# Fitting a nanobody to an archaeal DUF3303 protein

Our target is a DUF3303 domain-containing protein from Archaea, possibly just one domain of it. The site we are looking at combines a largely hydrophobic patch of strands with neighbouring loops.

Here is the target: MMAIMFFAYKELSEEEEEQAGKEWDELLEKLPEGIEITTVDHAFGTEYNGFLIIEAADFQTYLRFWKSLKDDIRWYVSRTRTIIGTER

And here is the starting nanobody: QVQLQESGGGLVQAGGSLRLSCTYSGQTSNIFQFGWFRQAPGKERETVATIIVAVGFTQYADAVKGRFTISRDNAKDTVYLEMNSLKPEDTAVYYCASLSVEPGRPPQSNWGQGTQVTVSS

Here is the predicted structure of the unmutated complex.
């Protein structure tokens, strides 16, 4: 299954941006089995300027990951929205 | 990589309508988004409208909501910006852009050369 998560960055200091980037890189290195992510940061947008393309083995795996992901990133993103689909 | 060509700009009276077209070609299978942007003299370029290709999700600048519509016709390899109820403050060079995404690479943007829209009062 595939999901697109939309997000907007909070306004961060240069130090906070560096720390957020390091945490994101660490998260990508330790993704759970059955999860793949493509990051589209600094994308085109008026309200949302970042997107994650998330491929998950199944919906239960996606939901467990999504909860953890939002908890990990909420200190540097302000809004999220998700569109969920299945691959053809 | 991706080539973009805008057309449809010109001079129009306030209250009028205009449709911009953006034809795209080249390596187009990895395009994640298209966008229309504009830049008036002495001002920074601003986002006007965007569309995510796979799901059709659109975003608009507040100044154009309800008046402008972004759309895509994949059969014609063309993205449109329909502009209605035009105002003099819409006068700008309008740019079409695409954002291509591949796993393991940074997103890559591609830009057209722009088309002038002039709205007279």
């Amino acid at each position: 299954m595939m999901a697109i998560m939309f997000f907007a960055y909070k306004e961060l200091s240069e130090e906070e941006e560096e720390q957020a980037g390091k945490e994101w890189d660490e998260l990508l290195e330790k993704l759970p089995e059955g999860i793949e992510i493509t990051t589209v940061d600094h994308a085109f947008g008026t309200e949302y300027n970042g997107f994650l393309i998330i491929e998950a083995a199944d919906f239960q795996t996606y939901l467990r990951f999504w909860k953890s992901l939002k908890d990990d990133i909420r200190w540097y993103v302000s809004r999220t929205r998700t569109i969920i689909g299945t691959e053809r | 990589q991706v080539q973009l060509q805008e057309s449809g700009g010109g001079l129009v009276q306030a209250g009028g309508s205009l449709r911009l077209s953006c034809t795209y070609s080249g390596q187009t299978s990895n395009i994640f988004q298209f966008g229309w942007f504009r830049q008036a003299p002495g001002k920074e370029r601003e986002t006007v409208a965007t569309i995510i290709v796979a799901v059709g999700f659109t975003q608009y600048a507040d100044a154009v909501k309800g008046r402008f519509t972004i759309s895509r016709d994949n059969a014609k390899d063309t993205v449109y910006l329909e502009m209605n109820s035009l105002k003099p403050e819409d006068t700008a060079v309008y740019y079409c852009a695409s954002l291509s995404v591949e796993p393991g690479r940074p997103p890559q943007s591609n830009w057209g050369q722009g088309t002038q829209v002039t709205v007279s009062s």

Numbering runs sequentially along each chain, without an antibody scheme. Every structure and every effect on binding here is a computational judgment, and nothing is measured. Each variant mutates the best nanobody so far, which we call the incumbent.

## The strand patch and the Phe44 loop

Modeling suggests that, with Phe32Trp/Pro107Arg, the binder loses affinity. In the starting design, its Phe32 in CDR1 lies against target Ile4, Val40, Phe51 and Ile53, and its Pro107 in CDR3 touches Val40. The variant has no reliable pose, so we cannot see where the bulkier side chains go.

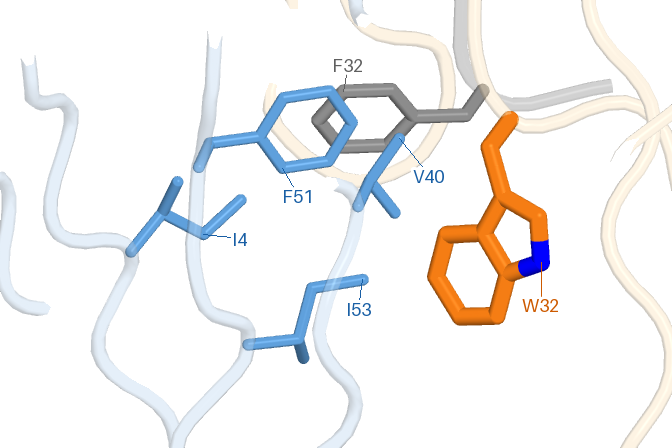
Phe32Trp is shown with the old side chain in gray, the new one in orange, and target Ile4, Val40, Phe51 and Ile53 in blue. Here and below, any dashes link polar atoms that lie close in one sampled model; the text follows the consensus of the predictions, so the two can differ.

The predicted affinity of Phe32Trp/Thr50Ser/Pro107Arg is higher than the incumbent's, and we carry all three mutations forward. Binder Trp32 covers target Ile4, Phe51 and Ile53, while Arg107 hydrogen bonds to the backbone of target Asp41 and His42, which proline cannot do. In CDR2, Ser50 keeps threonine's contact with target Phe44 and adds a hydrogen bond to its backbone.

Only Thr50Ser separates this variant from the previous one, so in this background it makes the difference. Perhaps shedding a methyl group lets the hydroxyl approach the loop.

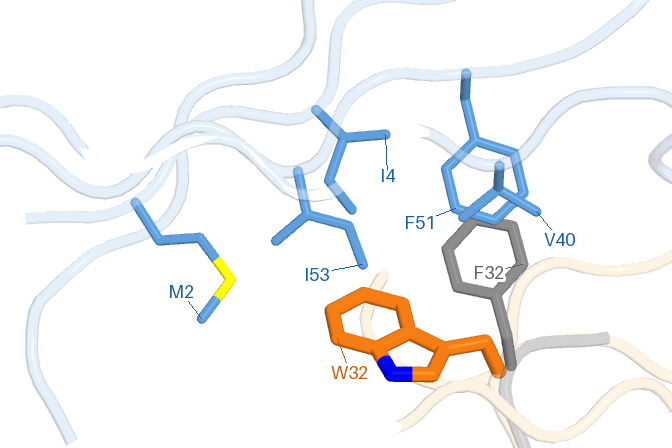
Phe32Trp appears among target Met2, Ile4, Val40, Phe51 and Ile53.

## Around the target's aromatic residues

The Phe57Val/Pro103Arg substitutions are predicted to reduce affinity. The incumbent's Phe57, in CDR2, spans target Phe6, Tyr48, Arg81 and Ile83, whereas its Pro103, in CDR3, only grazes target Thr38. Valine is probably too short to replace that ring, though we have no dependable pose to check.

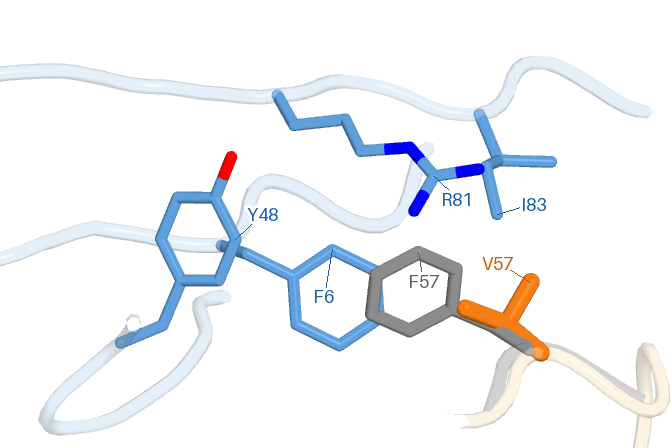
Phe57Val is drawn with target Phe6, Tyr48, Arg81 and Ile83.

Versus the incumbent, Gln33Phe/Ala97Ile/Val101Tyr is expected to bind far worse. Binder Gln33, in CDR1, hydrogen bonds to the backbone of target Phe44. In CDR3, Ala97 touches that same residue and Val101 meets target Val40. Phenylalanine cannot supply the hydrogen bond, and the larger CDR3 residues may crowd the site, but their placement is uncertain.

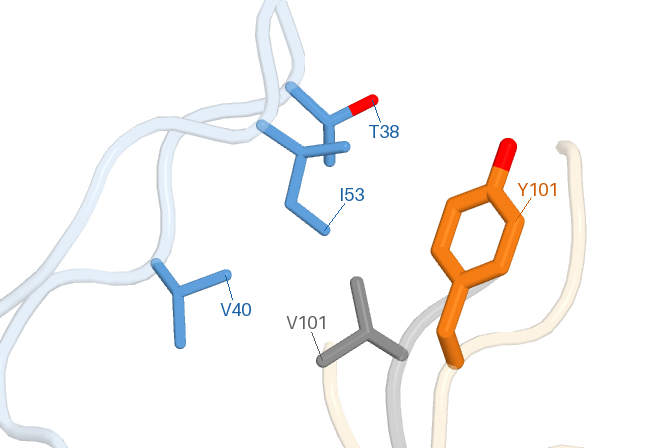
Val101Tyr is overlaid on the incumbent's pose, near target Thr38, Val40 and Ile53.

With Ile52Thr/Phe57Val, the modelled association deteriorates sharply, and no convincing pose emerges. The incumbent's Ile52, in CDR2, rests on target Phe6 and Phe51, sharing Phe6 with binder Phe57. Shrinking both side chains may leave this hydrophobic surface poorly covered.

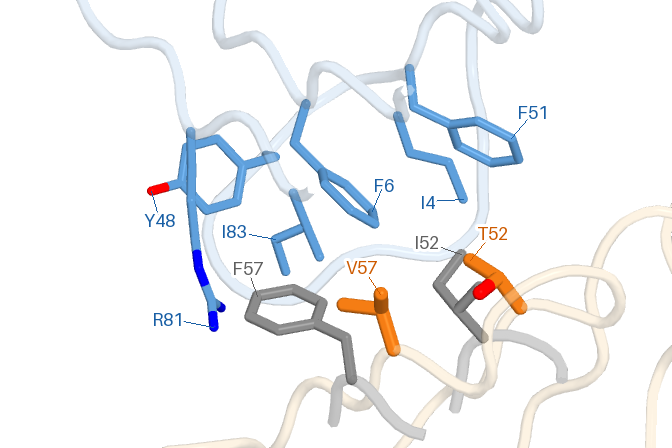
Ile52Thr/Phe57Val is shown beside target Phe6, Tyr48, Phe51, Arg81 and Ile83.

Modeling suggests that Gln33Glu/Phe57Tyr costs the binder much of its affinity. Glutamate replaces the amide beside target Phe44 with a charge that cannot donate a hydrogen bond, and tyrosine adds a hydroxyl to the ring lying against target Phe6 and Tyr48. Either could be costly to bury, and the uncertain structure cannot tell us which.

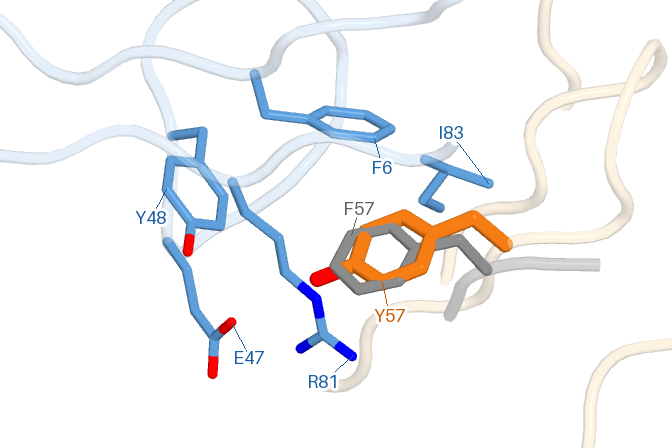
Phe57Tyr appears with target Phe6, Glu47, Tyr48, Arg81 and Ile83.

## The loop backbone and the strands

Compared with the incumbent, Val55Tyr/Gln59Val/Leu99Trp has far lower computed affinity. Binder Gln59, in CDR2, hydrogen bonds to the backbone of target Thr46, Glu47 and Tyr48, which a valine side chain cannot do. The other mutations put large rings where binder Val55 meets target Ile4 and Ile83, and where binder Leu99 meets target Phe44. Without a trustworthy pose, both lost bonds and crowding remain plausible.

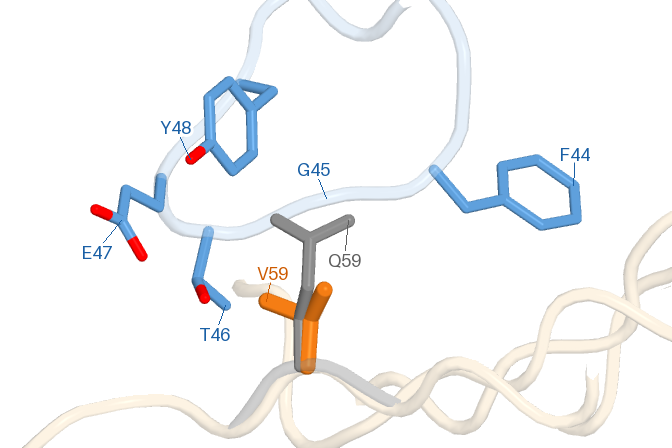
Gln59Val is overlaid on the incumbent's pose, along target Phe44 through Tyr48.

The Ile52Thr/Pro103Arg substitutions greatly enhance predicted affinity, giving us a new incumbent. Where proline only brushed target Thr38, the long, positive Arg103 forms salt bridges with target Glu36 and Glu55. Binder Thr52 keeps target Phe6 but lets go of Phe51, and binder Val55 loses target Ile4.

The charge pairing is the likelier source of the gain, although neither mutation is tested alone. Notice that each has already lost when paired with Phe57Val, which casts suspicion on that valine.

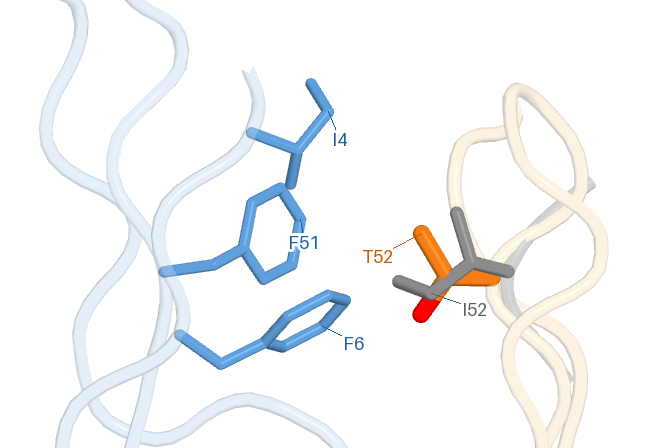
Ile52Thr is drawn beside target Ile4, Phe6 and Phe51.

## Around target His42, Phe51 and Phe6

Versus this incumbent, Trp32Phe/Gln33Asn/Arg107Pro is predicted to bind far worse. Binder Trp32, which now also reaches target Met2, shrinks, and Arg107's hydrogen bond to target His42 is given up. Asparagine keeps an amide at position 33 but may fall short of the target's Phe44 backbone. The pose is too uncertain to confirm this.

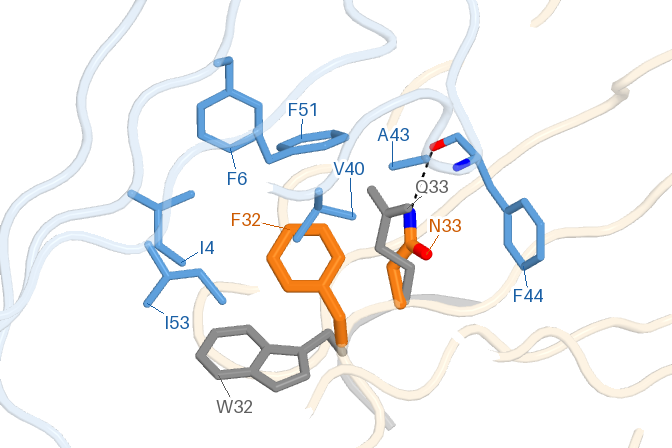
Trp32Phe and Gln33Asn appear near target Ile4, Phe44, Phe51 and Ile53.

With Trp32Phe/Thr52Ile/Arg107Ser, the computed association weakens greatly, and here we do have a pose to inspect. Binder Phe32 trades target Met2 for Val40, and Ile52 regains target Phe51. Binder Ser107 loses target His42 and merely skims Asp41, while binder Ser109 leaves target Phe44. The recovered packing apparently cannot offset the losses.

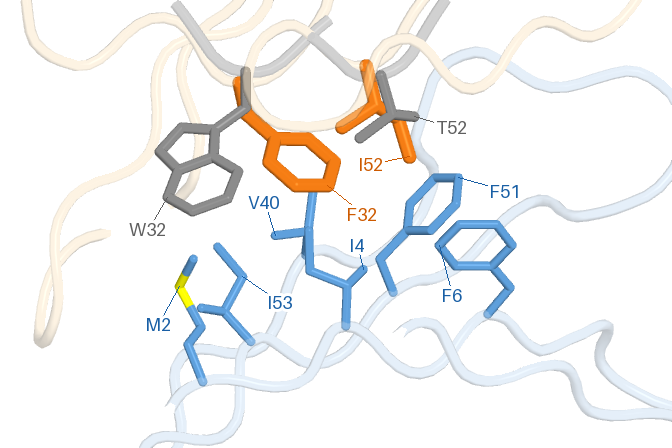
Trp32Phe and Thr52Ile are shown with target Met2, Ile4, Phe6, Val40, Phe51 and Ile53.

Modeling suggests a large loss of affinity upon Thr52Asn/Ala54Met/Ser98Glu, with no settled pose. Asparagine offers target Phe6 a more polar partner than threonine does. Binder Ala54 and Ser98 scarcely reach target Thr86 and Phe44, respectively, so their contacts explain little.

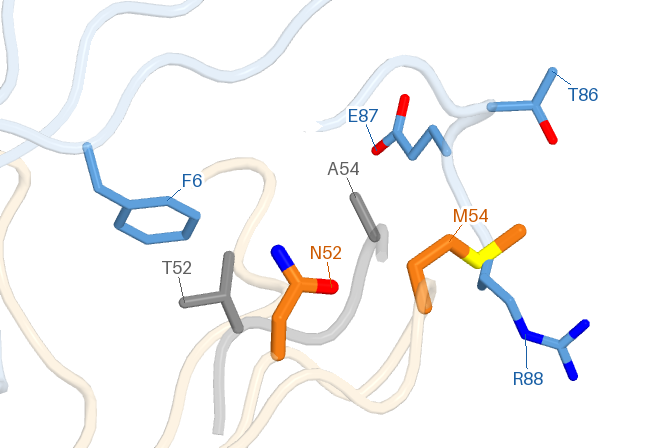
Thr52Asn and Ala54Met are overlaid on the incumbent's pose, near target Phe6, Thr86, Glu87 and Arg88.

## CDR3 and CDR1 on the target

The expected affinity of Leu99Ile/Arg103Leu/Arg107Leu is far below the incumbent's. Leucines can reproduce neither the salt bridges to target Glu36 and Glu55 nor arginine's hydrogen bond to target His42. Isoleucine also changes the shape presented to target Ala43 and Phe44. Lost polar contacts are a reasonable explanation, though the variant cannot be placed reliably.

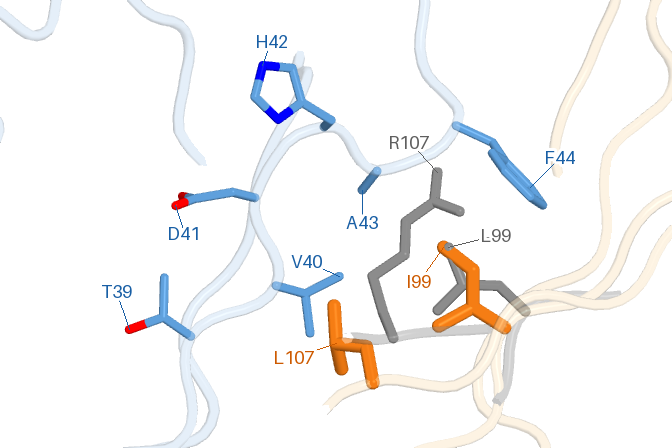
Leu99Ile and Arg107Leu are drawn along target Thr39 through Phe44.

The Trp32Phe/Gln33Glu/Arg107Pro substitutions sharply reduce modelled affinity and leave the pose in doubt. The binder again gives up the tryptophan that reaches target Met2 and the arginine at target His42, this time while putting a charge beside target Phe44. Every replacement of binder Gln33 so far has fared badly, but always in company.

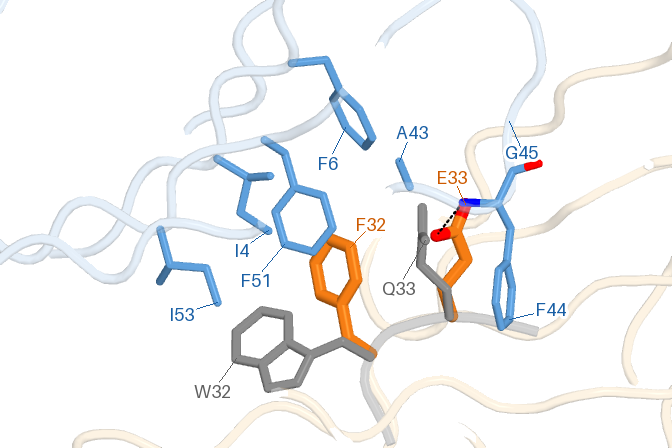
Trp32Phe and Gln33Glu appear beside target Ile4, Phe44, Phe51 and Ile53.

Versus the incumbent, Trp32Phe/Thr52Ile/Arg105Glu is computed to bind far worse. Once more, binder Phe32 swaps target Met2 for Val40, Ile52 recovers target Phe51, and Ser109 leaves target Phe44. Binder position 105 makes no lasting contact with either charge. Both variants containing Trp32Phe/Thr52Ile lose heavily, which points toward that pair without separating its members.

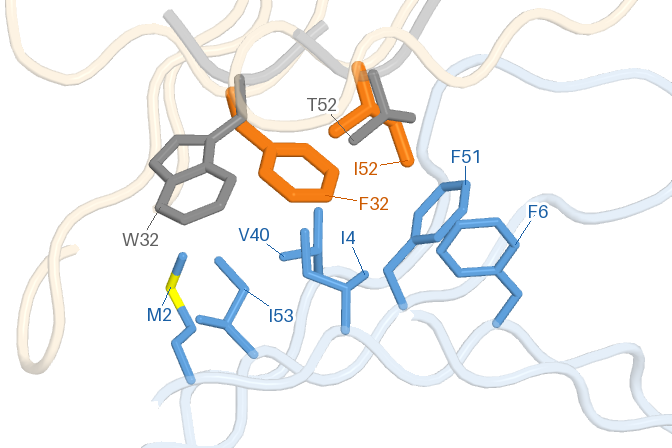
Trp32Phe and Thr52Ile are drawn among target Met2, Ile4, Phe6, Val40, Phe51 and Ile53.

## Beside target Tyr48 and Phe44

With Phe57Tyr/Ser98Arg, the predicted association deteriorates badly. A hydroxyl again joins the ring facing target Phe6, Tyr48, Arg81 and Ile83, and a long cation replaces a serine at the fringe of target Phe44. Either may fit poorly, but no credible pose shows how.

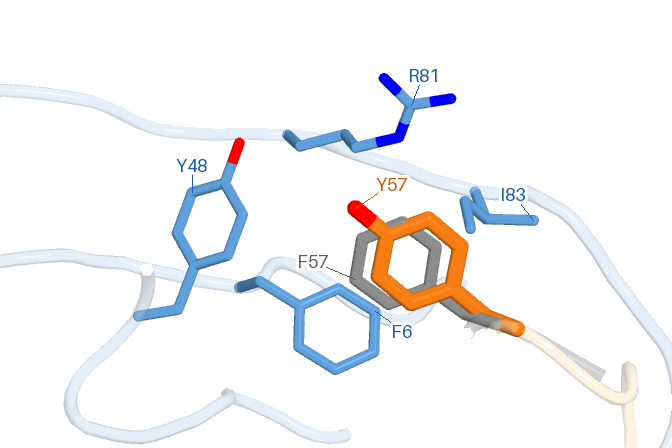
Phe57Tyr is overlaid on the incumbent's pose, beside target Phe6, Tyr48, Arg81 and Ile83.

Modeling suggests that Gly35Leu/Leu99Ile loses a great deal of affinity. Binder Gly35, in CDR1, lies just within reach of target Phe44, and binder Leu99 rests against target Ala43 and Phe44. The added bulk and altered branching may take space the target's ring needs, though the complex is not confidently modelled.

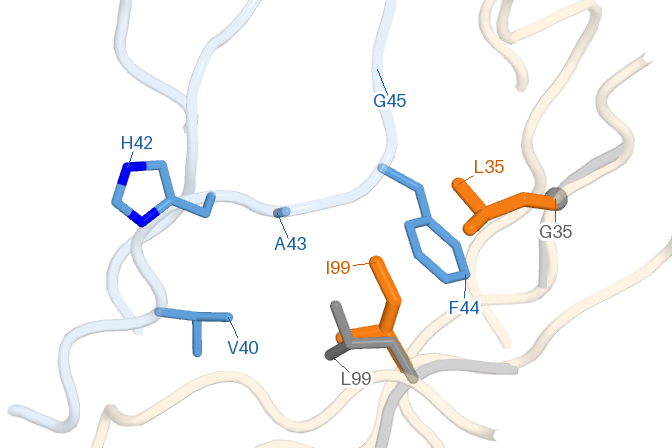
Gly35Leu/Leu99Ile is shown with target Val40, His42, Ala43, Phe44 and Gly45.

## The whole interface

The best design overall carries Phe32Trp/Thr50Ser/Ile52Thr/Pro103Arg/Pro107Arg. It is predicted to bind far better than the start, with moderate confidence in its interface.

Here is its sequence: QVQLQESGGGLVQAGGSLRLSCTYSGQTSNIWQFGWFRQAPGKERETVASITVAVGFTQYADAVKGRFTISRDNAKDTVYLEMNSLKPEDTAVYYCASLSVERGRPRQSNWGQGTQVTVSS

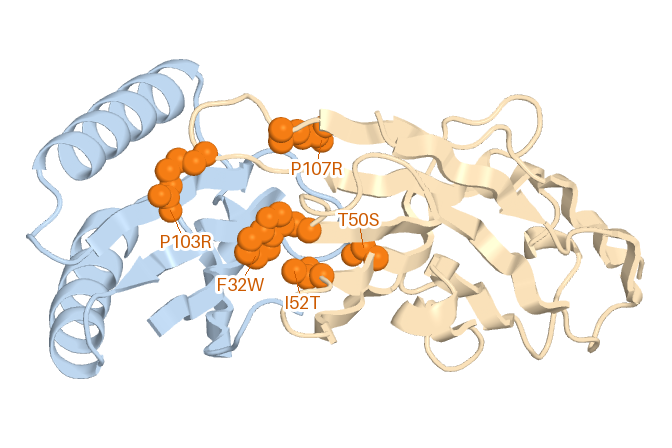
The whole complex shows the target in pale blue, the binder in pale orange, and the side chains that differ from the start as orange spheres.

So what does this target want? The predictions favor surrounding its Phe44 with binder Phe37, Ala97, Leu99 and Ser109, while polar side chains bond to the loop's backbone: glutamines at 33 and 59, and a small serine at 50. Over the strands, they favor binder aromatics, Trp32 and Phe57, supported by compact Thr52, Val55 and Val101. At the edges they favor long, positive side chains, with binder Arg103 at target Glu36 and Glu55, Arg107 at target His42, and framework Lys65 at target Glu47.

They discourage added bulk or charge around target Phe44, shrinking or hydroxylating binder Phe57, and removing the groups that bond to the target's backbone. Because the mutations come in combinations, only Thr50Ser has its own direct comparison, and the other preferences remain inferences.